# Side-chain swaps in an antibody Fv modeled against a host attachment protein

The target is a host attachment protein from Pseudomonadota, or possibly one domain of it: MKTTWIVVAESARARIFARSGSKGKLREITDLAHPESRLHDRELTSDLPGRTSDSHGRRHSMEQASDPHEHEADTFAVEVARCIDRGQREGGFDSLVLMAPPKFLGQLRTELSDSARGALVAELDKNLVEVDKKTLERHLSALLQ

The starting heavy and light variable domains, each numbered sequentially, are: VH: QVQLQESGPGLVAPSQSLSITCTVSGFSSTYDNDNWVRQPPGKGLEWLGMIRYNGKTNYNSALKSRLSISKDNSKSQVFLKMNSLHTDDTARYYCARALFFYLDYWGQGTTLTVSS VL: DIVLTQSPASLSASVGETVTITCRASGNLLNTLAWYQQKQGKSPQLLVYYASNLADGVPSRFSGSGSGTQYSLKINSLQPDDFGSYYCQHAEGFILTFGGGTKLEIK

Computed backbone of the complex, before any changes:
Amino acid sequence: MKTTWIVVAESARARIFARSGSKGKLREITDLAHPESRLHDRELTSDLPGRTSDSHGRRHSMEQASDPHEHEADTFAVEVARCIDRGQREGGFDSLVLMAPPKFLGQLRTELSDSARGALVAELDKNLVEVDKKTLERHLSALLQ
Amino acid sequence: QVQLQESGPGLVAPSQSLSITCTVSGFSSTYDNDNWVRQPPGKGLEWLGMIRYNGKTNYNSALKSRLSISKDNSKSQVFLKMNSLHTDDTARYYCARALFFYLDYWGQGTTLTVSS
Amino acid sequence: DIVLTQSPASLSASVGETVTITCRASGNLLNTLAWYQQKQGKSPQLLVYYASNLADGVPSRFSGSGSGTQYSLKINSLQPDDFGSYYCQHAEGFILTFGGGTKLEIK
Repeated sequence: MKTTWIVVAESARARIFARSGSKGKLREITDLAHPESRLHDRELTSDLPGRTSDSHGRRHSMEQASDPHEHEADTFAVEVARCIDRGQREGGFDSLVLMAPPKFLGQLRTELSDSARGALVAELDKNLVEVDKKTLERHLSALLQ
Repeated sequence: QVQLQESGPGLVAPSQSLSITCTVSGFSSTYDNDNWVRQPPGKGLEWLGMIRYNGKTNYNSALKSRLSISKDNSKSQVFLKMNSLHTDDTARYYCARALFFYLDYWGQGTTLTVSS
Repeated sequence: DIVLTQSPASLSASVGETVTITCRASGNLLNTLAWYQQKQGKSPQLLVYYASNLADGVPSRFSGSGSGTQYSLKINSLQPDDFGSYYCQHAEGFILTFGGGTKLEIK
């Protein structure tokens, strides 16, 4: 029996669903949250003018590793990857699907073990953390065929 | 490794309230959920409820009106409270921990007797 | 809510025999099924998860199988240490359900 995990995540929340076979319904098996990623948005916006909307290319210079938002997102990506790696190590899935905004998706790929990354069969660069299971099933069907 | 230890009053009169504490030592994951399961003498396992790592709770629907689960992360303790006890609540009470749907770690359990 | 029905409720067998315990669900479990062993006077211990994966330290004479609504636990070459009760368990969302149990007695 082929089991697929679908990880739906963004920098402050991740939901993990399982599906058995190619036509099975999704079942949520865990829900992870890291609210610290959101609290720091407000403090950064109020205290760091260089991180507000500057109309000229400032978004590229704001990707430095010392960014508190990036640090909390990096921390959460590590923790989500550890949960996925444990699931892979325990034989919980044969195939992995990741759904997340592009930056967090890249962070997850980097933090996954080689074995878990080898199980990855599809990615969707979209934040679907808040959508219901029926909508996720439609996205998954479109993504896989 | 993770170890769980339940402690409670042992004997309680009917209509009173129960408080049982699960003390957790060791570390398994930031995102583990803690469960309460009971077993009346000679009978099977009955899931009572869960408290998730983020404090959200879920309860057995048949018992929900009498149950409250809470935790104190600073002391690594999980609490079960049950109101309006009657003799059918006599059981061994276990705490158990899980990241996913299956319970990896179990305490040894503590016996509650509800008797006049 | 999903109902789990275990059969048989009790079972006697001799050392060396092969036994099978079943767990039937009122709806599709999507292989989200675990088995626990409880020896007399002890806490339950995880035996199988995801229907067929053995927990660490579980002897290979144990095996889980099944899909959909019907699942089985098989014990090959029964040993005296296998005496006790066995429970299946499912979770839907964050609500857990146990089967009624099967008591295994050694002749």

All structures and effects on binding described here are computed estimates, and none has been tested by experiment.

1. The first design swaps leucine for a larger aromatic residue in CDR-L1, light Leu30Phe. The starting antibody has no reliably modeled position on the target, so Leu30 has no contacts to report. Following this swap, the binder is predicted to bind more weakly. Its placement remains uncertain, leaving no structural explanation for the decline, and the starting antibody remains the parent sequence.

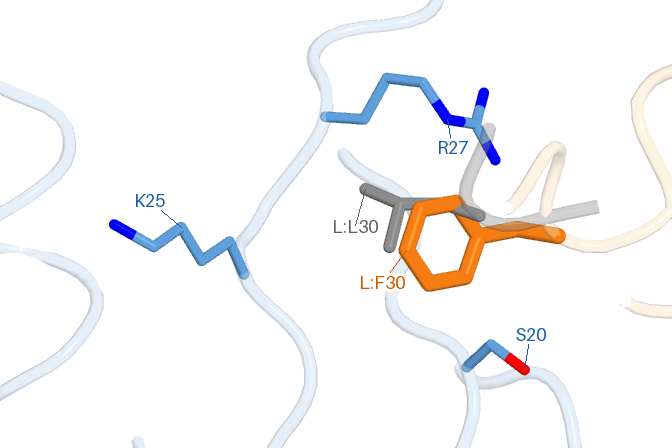
Light Leu30Phe is shown with target Ser20, Lys25 and Arg27; in the close-ups, the old side chain is gray, the new one orange and the target's residues blue. Only one of the repeated predictions is pictured each time, with dashes for its possible hydrogen bonds; the description keeps to bonds found in a majority of the models.

2. This design combines heavy Ser29Arg and heavy Thr30Arg in CDR-H1 with light Thr32Gln in CDR-L1. None of the three small polar residues being replaced has a known partner. Given these swaps, the binder is expected to bind the target better, and it now takes a definite position. Heavy Arg30 forms a hydrogen bond with target His34 and a salt bridge with Glu36. Heavy Arg29 lies close to the like charge of target Arg86, while light Gln32 only grazes target Ile29. The new charge pair is a plausible source of the gain, but no swap is tested alone, so none can take the credit. All three enter the parent sequence.

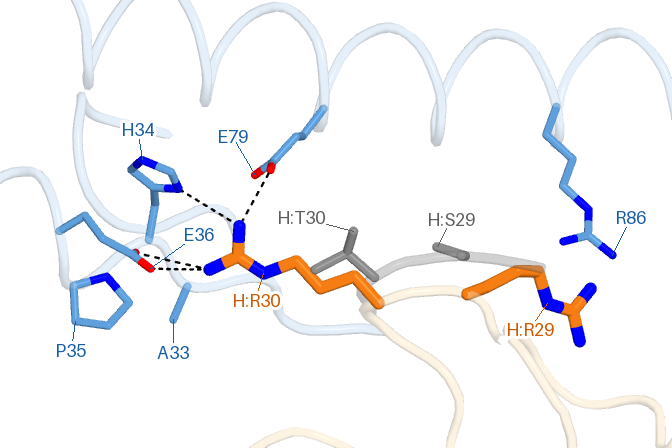
Heavy Thr30Arg and Ser29Arg are shown with target Ala33, His34, Pro35, Glu36, Glu79 and Arg86.

3. In CDR-L2, light Tyr50 rests against target Glu90, Gly91 and Gly92, at the end of a helix. The swap considered here is light Tyr50Ile, and predicted binding worsens greatly. The antibody can no longer be placed with confidence. Glycines leave the backbone exposed, and a flat ring probably covers such a surface better than a shorter, branched side chain does. Tyr50 stays.

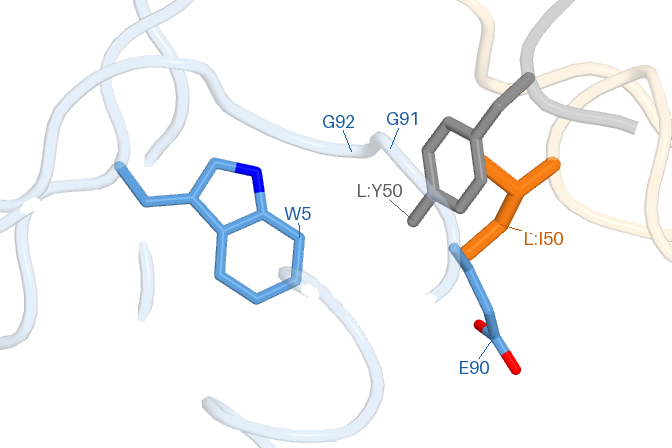
Light Tyr50Ile is shown with target Trp5, Glu90, Gly91 and Gly92.

4. Light Asn28, in CDR-L1, makes a hydrogen bond to target Ser20 and a backbone hydrogen bond to target Arg27. Following light Asn28Gln, which lengthens the side chain by one carbon, the binder is expected to bind about as strongly as before. The bond to Ser20 disappears, the backbone bond persists, and light Gln32 now packs against target Ile29. The lost bond may be worth little, or the added packing may offset it. The parent sequence is unchanged.

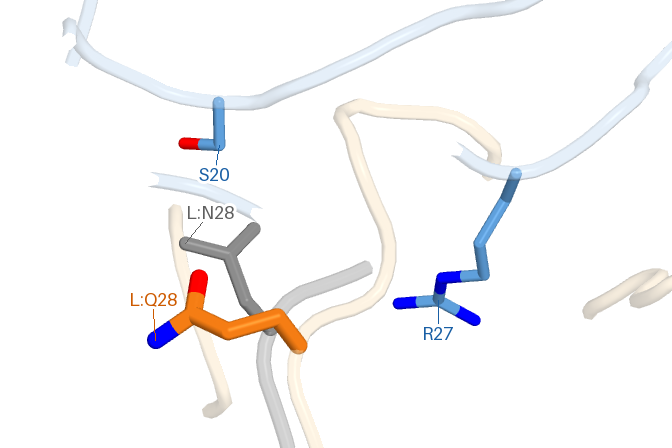
Light Asn28Gln is shown with target Ser20 and Arg27.

5. Heavy Asp104, in CDR-H3, forms a salt bridge with Arg86 on the target helix. If the binder is given heavy Asp104Gly, it is predicted to bind far worse. The model no longer settles on a position for it. Glycine removes the negative charge that complements Arg86 and may also loosen the loop, and either effect could contribute. Asp104 is retained.

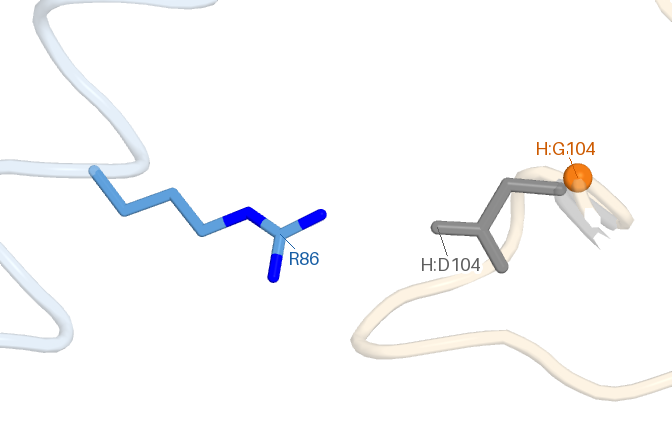
Heavy Asp104Gly is shown with target Arg86.

6. Heavy Tyr31, in CDR-H1, packs against target Leu32 and Glu79 and makes hydrogen bonds to Glu79 and the backbone of Ala33. The next swap is heavy Tyr31His, and computed binding improves greatly. The histidine itself keeps only the packing on Leu32, but its neighbors rearrange. In CDR-H2, heavy Arg52 gains a salt bridge and heavy Asn54 a hydrogen bond, both with target Asp31, while heavy Tyr53 gives up its contacts with Asp31 and Leu32. Heavy Arg29 also packs against target Arg86. The smaller ring may let the two loops sit more favorably along the target strand, so a swap has to be judged by its surroundings as well as its own contacts. His31 joins the parent sequence.

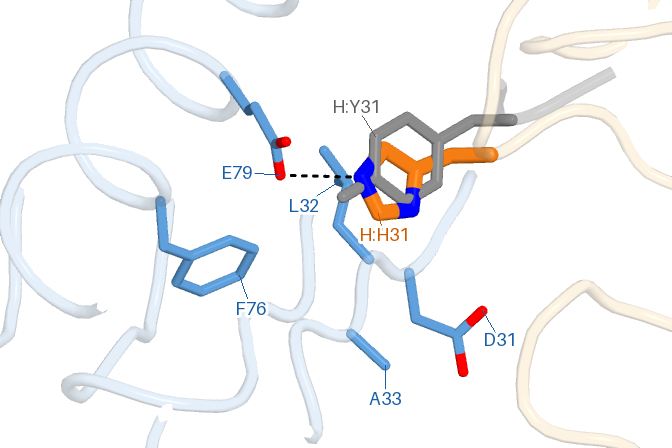
Heavy Tyr31His is shown with target Asp31, Leu32, Ala33, Phe76 and Glu79.

7. Heavy Leu99, in CDR-H3, packs against target Cys83 and makes a backbone hydrogen bond to target Thr30. Following heavy Leu99Gly, the binder is predicted to bind much more weakly, and its placement becomes uncertain. Glycine can still form backbone bonds, so the likelier causes are the loss of nonpolar bulk against the helix and a more flexible loop. The parent sequence keeps Leu99.

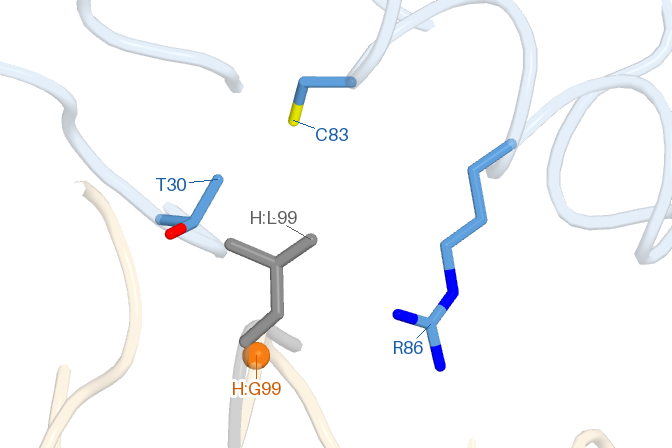
Heavy Leu99Gly, laid onto the parent's pose, is shown with target Thr30, Cys83 and Arg86.

8. This design returns to heavy Asp104, the salt-bridge partner of target Arg86. Given heavy Asp104Trp, the binder is predicted to bind worse. The indole packs against target Arg89 and Glu90 and makes a hydrogen bond to Glu90, but the antibody shifts on the target. Heavy Arg52 and Asn54 lose their bonds to target Asp31, and heavy Tyr53 returns to Asp31 and Leu32. Since both glycine and tryptophan fall short here, the charge pair with Arg86 probably helps hold the antibody in position. Asp104 stays.

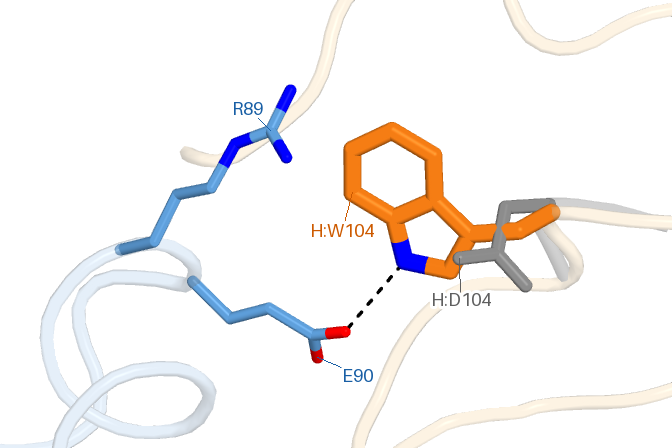
Heavy Asp104Trp is shown with target Arg89 and Glu90, with the old binder laid onto the new pose.

9. Heavy Asn54, in CDR-H2, makes a hydrogen bond to target Asp31. Here the swap is heavy Asn54Ser, and predicted binding improves. Serine only brushes target Asp31 and Ala33, so the contacts do not explain the gain. A smaller residue may simply fit more easily beside the strand. Ser54 is carried into the parent sequence.

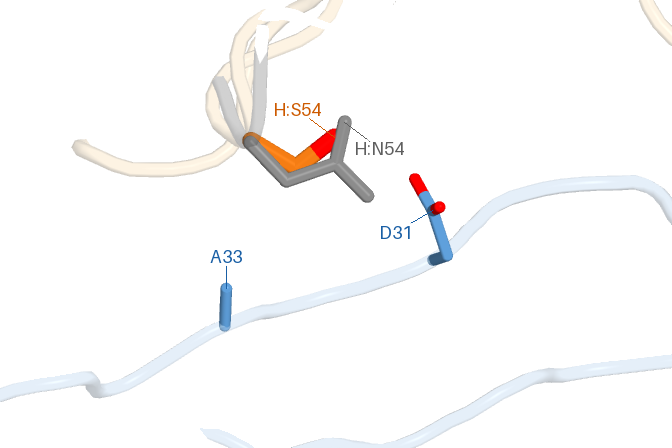
Heavy Asn54Ser is shown with target Asp31 and Ala33.

10. In the present parent sequence, light Tyr50 packs against target Glu90 and Gly92. Following light Tyr50Ser, the binder is expected to bind far more weakly. Serine retains a hydroxyl group but scarcely reaches Glu90. Together with the isoleucine design, this suggests that neither a small polar group nor aliphatic bulk can replace the reach and flat face of tyrosine. The swap is discarded.

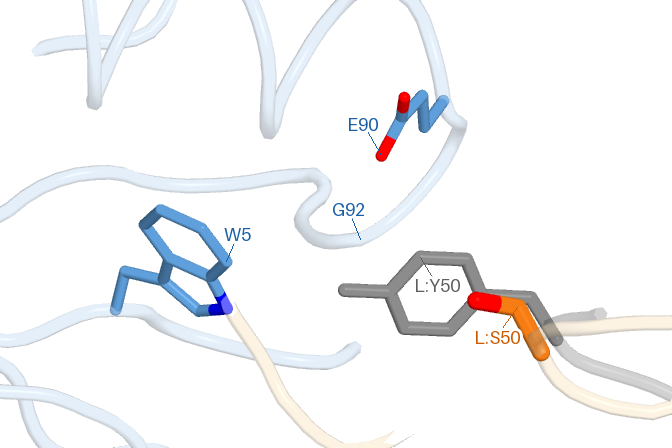
Light Tyr50Ser is shown with target Trp5, Glu90 and Gly92.

11. This design combines heavy Arg29Lys, heavy Ser54Thr and light Leu30Phe. Beforehand, Arg29 packs against the like-charged target Arg86, Ser54 lightly touches target Asp31 and Ala33, and Leu30 packs against target Ser20 and Arg27. With all three swaps, the binder is predicted to bind about as well as before. Lys29 stays near Arg86 without packing on it, Thr54 packs against target Asp31, Leu32 and Ala33, and Phe30 keeps the leucine's partners. Heavy His31 gains packing on target Glu79, but heavy Arg30 loses its bonds to His34, Glu36 and Glu79. Gains and losses may cancel, and the individual effects cannot be separated. Light Phe30, unfavorable in the starting antibody, is at least tolerated in this combination. None of the three is kept.

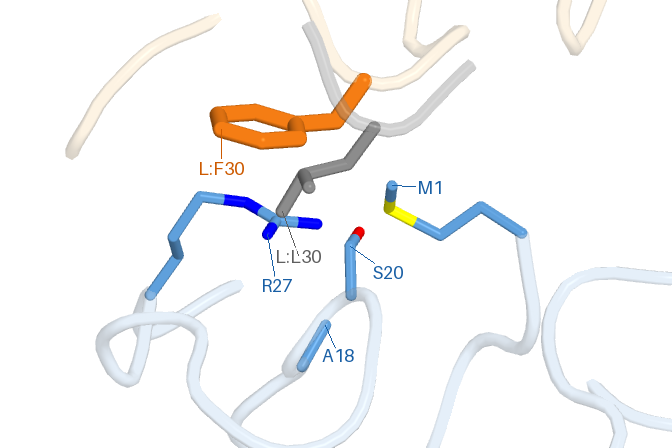
Light Leu30Phe is shown with target Met1, Ala18, Ser20 and Arg27.

12. Heavy Leu99 now packs against both target Cys83 and Arg86 and retains its backbone bond to target Thr30. The swap examined is heavy Leu99Tyr, and computed binding holds about level. Tyrosine packs on Arg86 alone, and the backbone bond is lost. Heavy His31 takes up packing on Cys83 while losing its contact with Ala33 and its bond to Glu79. Heavy Arg30 adds packing on target His34 and Glu79, and heavy Phe100 loses its packing on Arg86. Set beside the glycine design, this suggests that position 99 needs a substantial side chain but allows some freedom of shape. Leu99 remains.

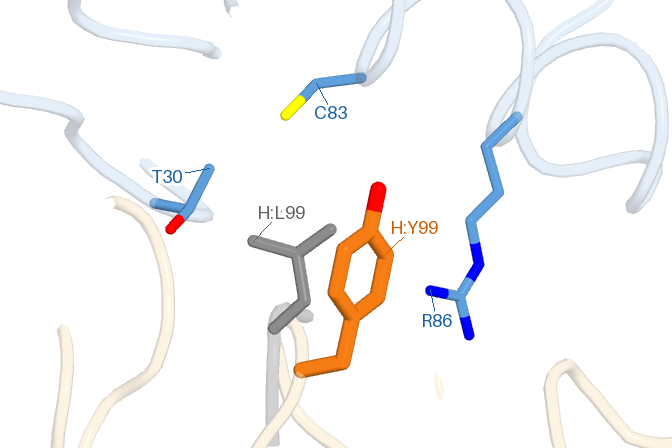
Heavy Leu99Tyr is shown with target Thr30, Cys83 and Arg86.

13. Heavy Phe100, in CDR-H3, packs against Trp5 and Thr30 on the target's strands and Cys83, Arg86 and Gly87 on its helix. Following heavy Phe100Val, the binder is predicted to bind much more weakly. Valine packs only against target Ile29. It is also hydrophobic, but it is probably too short to fill the space between strands and helix. Phe100 is retained.

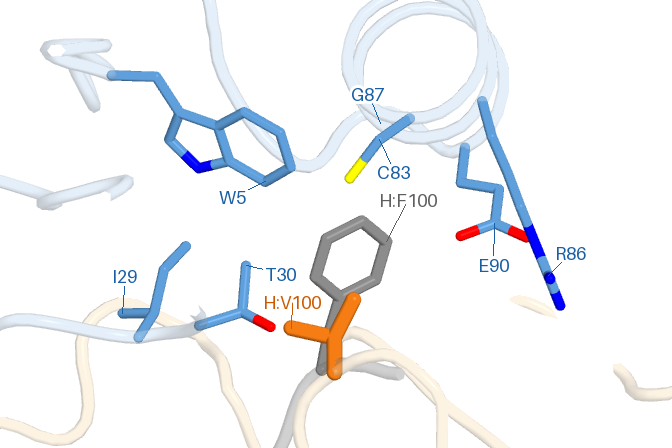
Heavy Phe100Val is shown with target Trp5, Ile29, Thr30, Cys83, Arg86, Gly87 and Glu90.

14. Heavy Tyr102, also in CDR-H3, makes a hydrogen bond to target Glu90. If the binder is given heavy Tyr102Met, it is expected to bind far worse. Methionine makes only marginal contact with Glu90. It lacks both a hydroxyl to donate to the carboxylate and a rigid ring, and either loss may matter. Tyr102 stays.

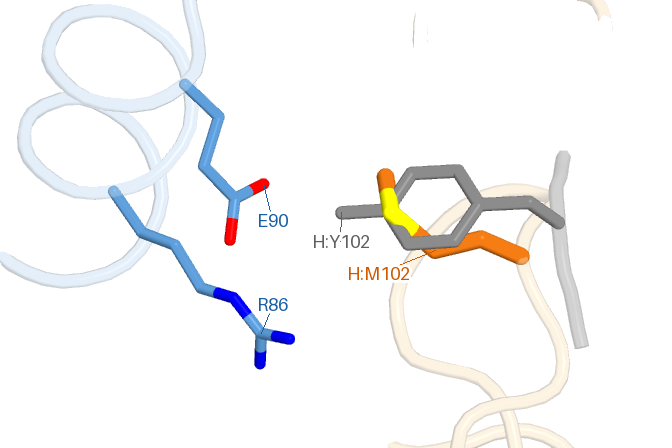
Heavy Tyr102Met is shown with target Arg86 and Glu90.

The best design overall is design 9, which carries heavy Ser29Arg, Thr30Arg, Tyr31His and Asn54Ser together with light Thr32Gln. It has a confidently modeled interface and is predicted to bind far better than the starting antibody.

Its sequence is: VH: QVQLQESGPGLVAPSQSLSITCTVSGFSRRHDNDNWVRQPPGKGLEWLGMIRYSGKTNYNSALKSRLSISKDNSKSQVFLKMNSLHTDDTARYYCARALFFYLDYWGQGTTLTVSS VL: DIVLTQSPASLSASVGETVTITCRASGNLLNQLAWYQQKQGKSPQLLVYYASNLADGVPSRFSGSGSGTQYSLKINSLQPDDFGSYYCQHAEGFILTFGGGTKLEIK

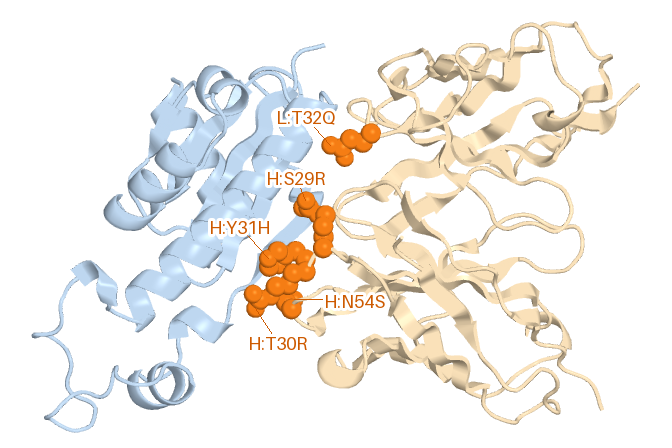
The final complex is shown with the target in pale blue, the binder in pale orange and the side chains that differ from the start as orange spheres.

The predictions favor a binder that grips the target helix from Glu79 to Glu90 along with the neighboring strand from Arg27 to Ala33. At the center, they favor a large aromatic residue at heavy 100 between strands and helix, a bulky leucine or tyrosine at heavy 99, and aspartate at heavy 104 opposite target Arg86. Around target Glu90, they favor two tyrosines, heavy 102 as a hydrogen-bond donor and light 50 as a flat cover for the helix end.

Beside target Asp31 to Ala33, the models prefer more compact residues, with histidine over tyrosine at heavy 31 and serine over asparagine at heavy 54. Complementary charges complete the modeled interface: heavy Arg30 with target Glu36 and Glu79, heavy Arg52 with target Asp31, and light Glu92 with target Arg27, although none of these pairs is tested in isolation. The swaps to avoid, according to the predictions, are those that remove the rings at heavy 100, heavy 102 or light 50, put glycine at heavy 99, or give up the negative charge at heavy 104.